# Nanobody changes at the strand face of a DUF3127 protein

Target, a DUF3127 domain-containing protein from a Flavobacteriales bacterium: MEISGKITKIFDLKAFDSGFQLREFVVTTNEQYPQPLSMRFVNERCNILESFSEGDDVTAYCDIRGREYNGRYFVNLQAWKMEKLSQEQPTDDLLADEIPPQSNDVLLEESQEEDDLPF

Starting nanobody (VHH): EVQLVESGGGLVQPGGSLRLSCAASGRTFSILVMAWFRQAPGQEREFVAGIFWSDGGTLYADSVRGRFTNSRDNSKNTLYLQMNSLRAEDTAVYYCAALIFLDYYIPESPEAYLYWGQGTLVTVSS

Structure prediction before any mutation:
């Protein structure tokens, strides 16, 4: 699923005792009624946010994840790729996202989702 | 960031009552669950009570069910724990915690919580 908008917030990396890591950020859509959507990278992919800043116009590629607990349903947007939108130049900064991601065995257990898309 | 500040701890006799408060500030709209945990000296943190922020549904540890009541005031982003019929084994530091991500951890697990207060001491002693 692709979501385009402006990064309006980037939060600090959070590391759990288990070794699981996440980094939350917000993409606000450019719709008539802008939607501030909370998203997160997990584990090794948290590093992707180091190339982005608040105010960047981006396309985020997310898995929509759901969880049921005690008859309640929760939705999470788990990002696995993000690209800057081009402004004035046809050249874009997506090259960093198209470089195959560095494989880290420690991080694979948390990002094992059906992520068979480009690295 | 979410910031959590507990208050209301103190010394109370067995059978007494105490009310804890936890004020949340910062980016509070992302909170899914607010919870109380407690830790006695030499023990691991244990779940006490939780509340789902969307509908006010509550969870209780078996050891406190029927004695403690969890509640909230959304207009003030404040979580309360009413503790009745207190016992010596309820003596602990009580922590407020906030959960913004529910995927594979359960709300009774401290590993599910990203944000924690500094704690408030409750002592139940004659």
């Amino acid at each position: 699923m692709e979501i385009s908008g402006k990064i309006t917030k980037i939060f600090d990396l959070k590391a759990f005792d288990s070794g699981f890591q996440l980094r939350e950020f917000v993409v606000t859509t450019n719709e008539q009624y802008p939607q501030p959507l909370s998203m997160r990278f997990v584990n090794e992919r948290c590093n992707i946010l180091e190339s982005f800043s608040e105010g960047d116009d981006v396309t985020a590629y997310c898995d929509i994840r759901g969880r049921e607990y005690n008859g309640r349903y929760f939705v999470n947007l788990q990002a696995w790729k993000m690209e800057k939108l081009s402004q004035e130049q046809p050249t874009d900064d997506l090259l960093a996202d198209e470089i195959p991601p560095q494989s880290n065995d420690v991080l694979l257990e948390e990002s094992q989702e059906e992520d068979d898309l480009p690295f | 960031e979410v910031q959590l500040v507990e208050s209301g701890g103190g010394l109370v006799q067995p059978g007494g009552s105490l009310r804890l408060s936890c004020a949340a500030s910062g980016r509070t709209f992302s909170i899914l669950v607010m919870a109380w945990f407690r830790q006695a000296p030499g023990q691991e943190r244990e779940f006490v009570a939780g509340i789902f922020w969307s509908d006010g549904g509550t969870l209780y540890a078996d050891s406190v069910r029927g004695r403690f009541t969890n509640s909230r005031d959304n207009s003030k982003n404040t979580l309360y724990l009413q503790m009745n019929s207190l016992r010596a084994e309820d003596t602990a530091v009580y922590y407020c915690a906030a959960l913004i991500f529910l995927d594979y951890y359960i709300p009774e697990s401290p590993e599910a919580y990203l944000y924690w207060g500094q704690g408030t001491l409750v002592t139940v002693s004659s």

The site lay mainly on target strands, with aromatic residues (Phe16, Phe20, Tyr69, Phe74) among charged ones (Lys14, Glu24, Arg40, Arg67, Arg72). All structures were computed, so every binding effect here is a prediction rather than a measurement.

Numbering runs sequentially along each chain, not by an antibody scheme. Every change was to the nanobody, and each variant was compared with its parent, the best design up to that point.

## CDR3 across the strands

F101Y + Y105G altered Phe101, which lay against the target's Phe20, Leu22, Arg40 and Asn76, and Tyr105, which hydrogen-bonded to Ser18 and, through its backbone, Arg67. The variant was predicted to bind more weakly. It could not be placed reliably, leaving no contacts to explain why.

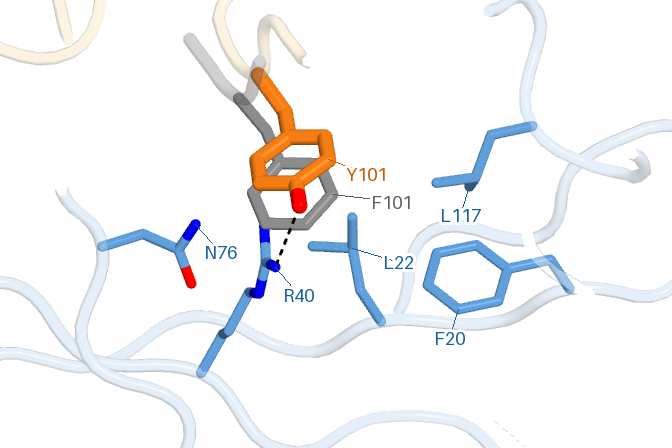
F101Y near the target's Phe20, Leu22, Arg40 and Asn76, with the old side chain gray, the new one orange and target residues blue. Throughout, dashed lines are the polar contacts of just the one model drawn; the text follows the consensus of the predictions, so the two can differ.

I106T replaced an isoleucine resting on the target's Tyr69. Predicted to bind more tightly, this variant became the parent. Threonine kept that contact, while the nanobody's Tyr104 reached Arg65 and its Tyr105 lost the bond to Ser18. A smaller, more polar side chain may have let the loop settle differently.

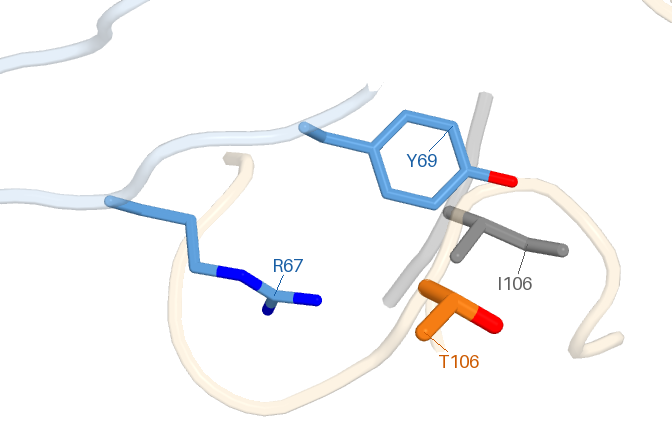
I106T beside the target's Arg67 and Tyr69.

Y104V + Y105G removed adjacent rings: Tyr104 touched the target's Phe20 and Arg65 and hydrogen-bonded to Gln78, while Tyr105's backbone bonded to Arg67. A much stronger binder was expected, and both changes were kept. The pose shifted, with Val104 against Phe16 and Phe20 and Gly105 retaining the backbone bond. The nanobody's Leu102 switched its backbone bond from Asn76 to Arg67, and Asp103 lost its salt bridge to Arg65. Reduced bulk probably let CDR3 reseat, though neither change could be credited alone.

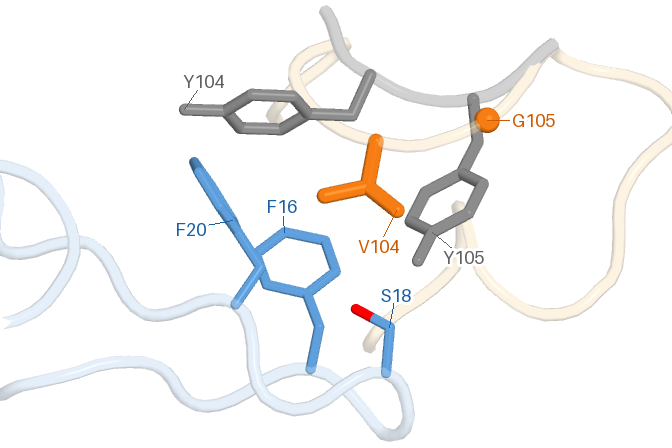
Y104V + Y105G near the target's Phe16, Ser18 and Phe20, with the old nanobody overlaid on the new pose.

## CDR2 and the target's Arg72

F52S + D55W changed Phe52, which contacted the target's Tyr69, Asn70, Arg72 and Phe74, and Asp55, which formed a salt bridge with Arg72. The variant was predicted to bind far more weakly. Ser52 made no lasting contact, and Trp55 lay against Arg72 without a charge to pair with it. Either loss could have been responsible.

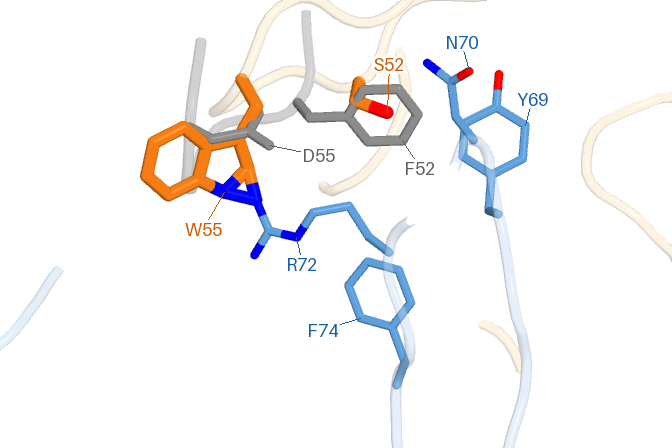
F52S + D55W by the target's Tyr69, Asn70, Arg72 and Phe74.

## CDR3 positions 101 to 104

F101Y added a hydroxyl to a ring that now touched the target's Leu22 and Glu24. The variant was expected to be a stronger binder and became the parent. Tyr101 kept those contacts, reached Lys14 and Phe16, and hydrogen-bonded to Glu24. The shifted pose had probably brought that carboxylate within reach, which may explain the contrast with the earlier F101Y + Y105G.

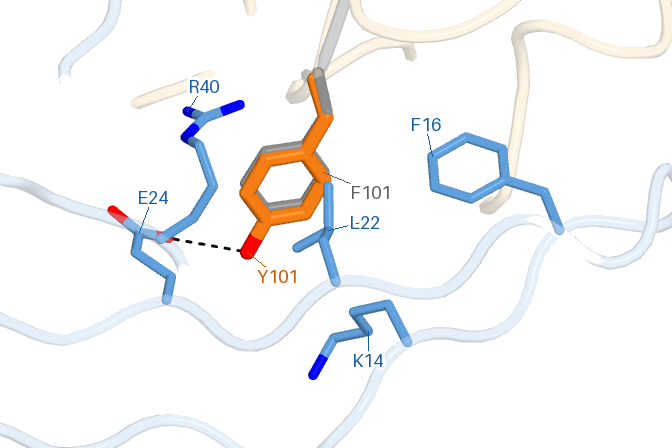
F101Y among the target's Lys14, Phe16, Leu22 and Glu24.

Y101F + V104Y reverted Tyr101, with its bond to the target's Glu24, and Val104, which sat against Phe16 and Phe20. Weaker binding was predicted. Phe101 retained only Leu22 and Glu24, without the hydrogen bond, while Tyr104 gave up Phe16 and bonded to Ser18. Losing the hydroxyl at 101 might alone account for this.

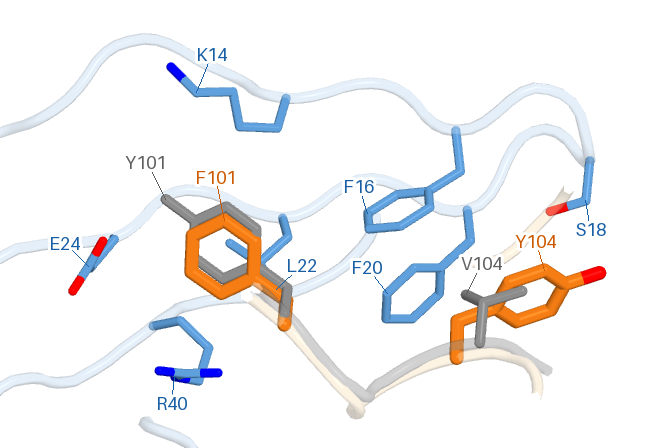
Y101F + V104Y near the target's Phe16, Ser18, Phe20, Leu22 and Glu24.

L102F enlarged a leucine that touched the target's Arg67 and Phe74 and made a backbone bond to Arg67. Predicted binding was about the same, so the parent stayed. Phe102 added Tyr69 but lost the backbone bond, perhaps an even trade.

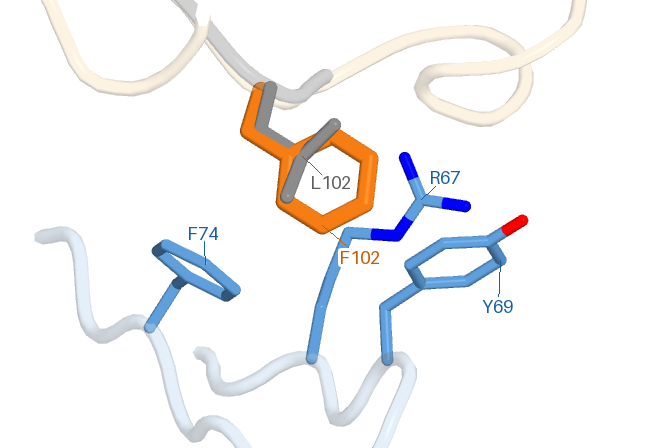
L102F against the target's Arg67, Tyr69 and Phe74.

## Charged contacts across the CDRs

R27T + D55W changed CDR1's Arg27, which lay on the target's Phe11 and paired with Glu24, along with Asp55, the partner of Arg72. This variant was expected to be a far weaker binder. Thr27 made no stable contact, Trp55 merely leaned on Arg72, and the nanobody's Phe52 lost Arg72 and Phe74. The broken salt bridges were a likely cause, though their shares could not be separated.

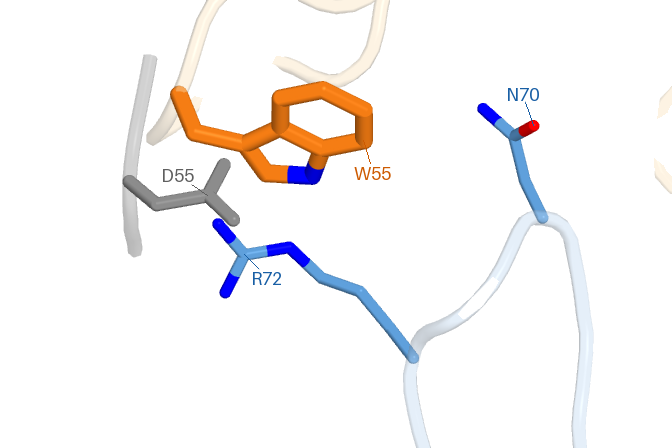
D55W beside the target's Asn70 and Arg72.

D103G removed a CDR3 side chain that touched the target's Phe20 and formed a salt bridge with Arg40. The variant was predicted to bind much more weakly. Gly103 only grazed Arg67, and the nanobody's Tyr101 lost Lys14 and Glu24. The aspartate probably both paired charges and held the loop in position.

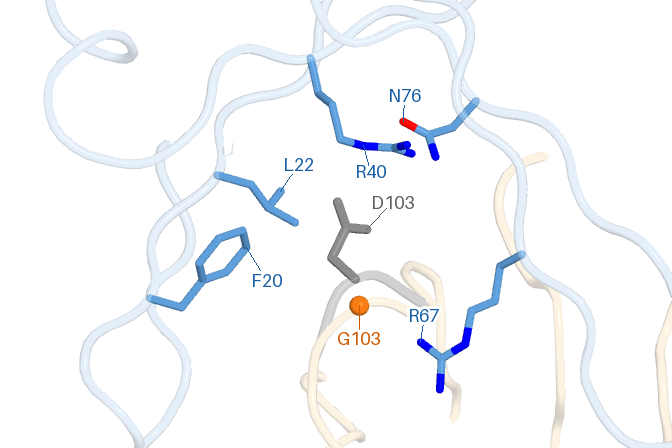
D103G near the target's Phe20, Arg40 and Arg67.

D55T + Y101F altered Asp55, paired with the target's Arg72, and Tyr101, bonded to Glu24. A far weaker binder was expected. The nanobody adopted a different pose, with Thr55 on Ser18 and Phe101 just brushing Arg67. Since Phe101 had been compatible with the parent's pose before, losing Asp55 plausibly contributed.

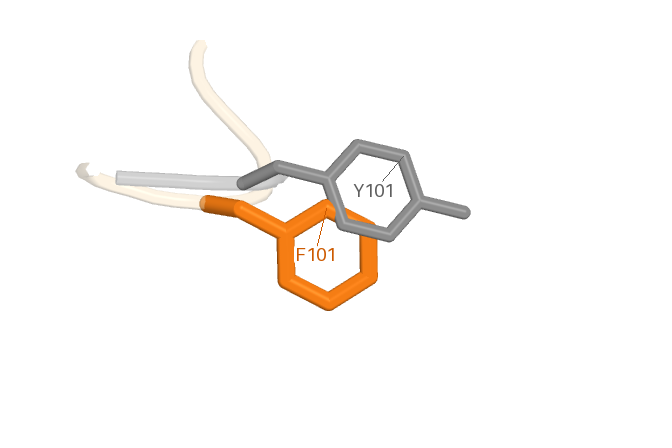
Y101F with the old nanobody overlaid on the new pose and no target residue close enough to draw.

## CDR3 around the target's Phe16

E111V replaced a glutamate that only skimmed the target's Phe16. Predicted binding was essentially unchanged, and valine was not kept. It made the same marginal contact, suggesting a peripheral position.

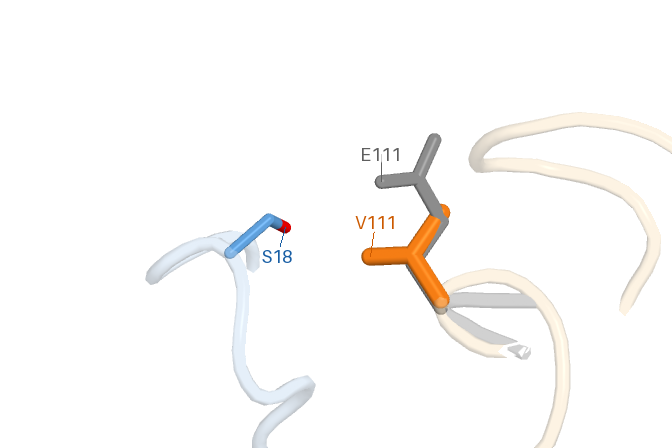
E111V near the target's Ser18.

G105K + L114W enlarged Gly105, whose backbone bonded to the target's Arg67, and Leu114, which rested on Lys14 and Phe16. Much weaker binding was predicted. No dependable pose emerged, so any repulsion between Lys105 and Arg67 remained conjecture.

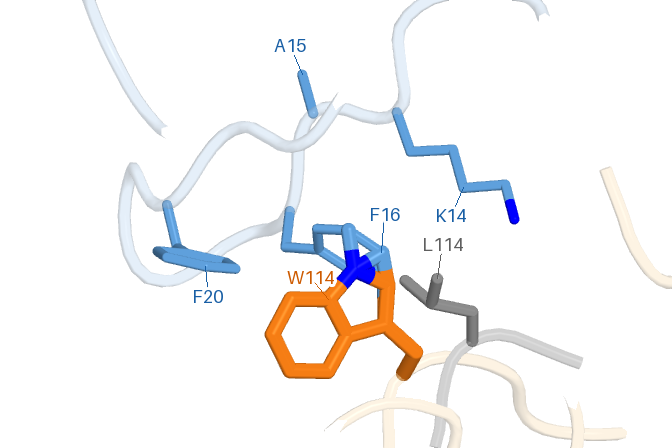
L114W near the target's Lys14, Ala15, Phe16 and Phe20.

L114W alone replaced the same leucine on the target's Lys14 and Phe16. The variant was expected to be a weaker binder. Trp114 added Ala15, but the nanobody's Val104 lost Phe16, possibly through crowding. The milder decline suggested that Lys105 had added to the previous one.

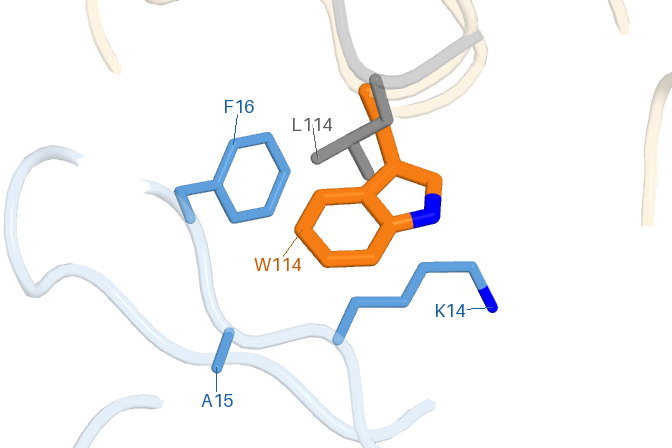
L114W against the target's Lys14, Ala15 and Phe16.

## CDR1 and the middle of CDR3

F29S + L102F combined a change at CDR1's Phe29, which had no persistent target contact, with one at Leu102, beside the target's Arg67 and Phe74. Tighter binding was predicted, and both were carried forward. Ser29 also stayed clear of the target, while Phe102 again added Tyr69 and lost the backbone bond. Because L102F alone had been neutral, F29S apparently mattered, alone or in combination, but the contacts did not show how.

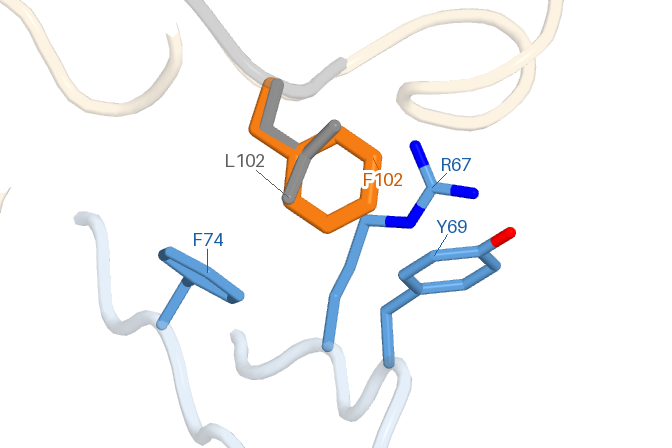
L102F beside the target's Arg67, Tyr69 and Phe74.

V104D put a charge in place of the valine against the target's Phe16 and Phe20. The variant was predicted to bind far more weakly. Asp104 left both rings and made only a backbone bond to Arg67, and the nanobody's Tyr101 lost its bond to Glu24. A carboxylate probably suited this nonpolar patch poorly.

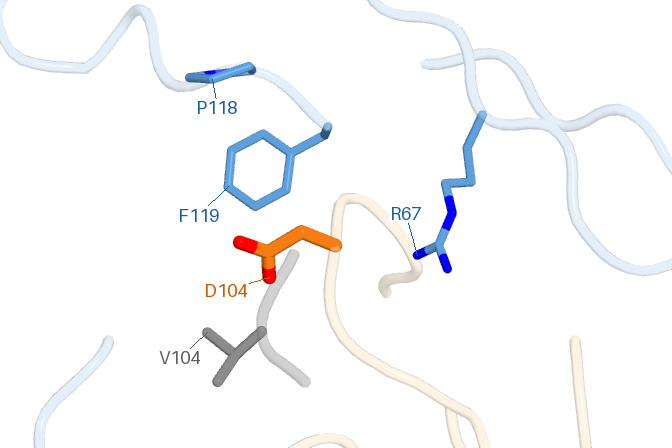
V104D near the target's Arg67, Pro118 and Phe119, with the old nanobody overlaid on the new pose.

## The interface as a whole

The best design carried F29S + F101Y + L102F + Y104V + Y105G + I106T. It had a confidently modeled interface and was predicted to bind far more tightly than the starting nanobody.

Final sequence: EVQLVESGGGLVQPGGSLRLSCAASGRTSSILVMAWFRQAPGQEREFVAGIFWSDGGTLYADSVRGRFTNSRDNSKNTLYLQMNSLRAEDTAVYYCAALIYFDVGTPESPEAYLYWGQGTLVTVSS

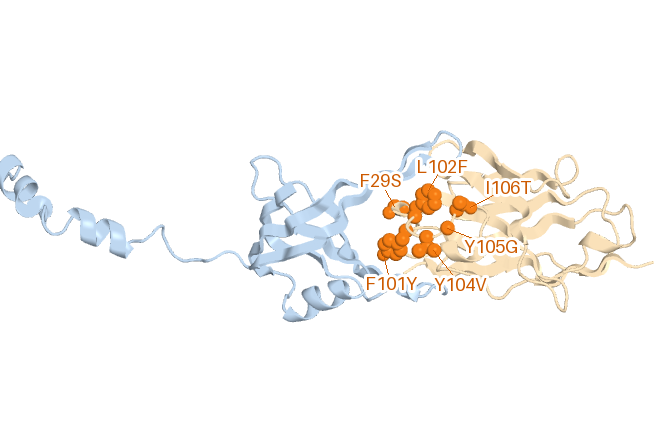
The final complex, with the target pale blue, the nanobody pale orange and side chains that differ from the start as orange spheres.

The predictions favored a CDR3 with tyrosine at 101 bonding to the target's Glu24, aspartate at 103 pairing with Arg40, and compact nonpolar side chains at 104 and 114 against Phe16. Glycine at 105, alongside Val104, and threonine at 106 suited the stretch by Arg67 and Tyr69. Position 102 accepted leucine or phenylalanine, the latter favored together with Ser29.

Outside CDR3, the predictions favored keeping Phe52 against the target's Tyr69 and Phe74, Asp55 opposite Arg72 and Arg27 opposite Glu24, although none was changed alone. They disfavored removing these salt bridges, glycine at 103, aspartate at 104, tryptophan at 114 and, less certainly, lysine at 105.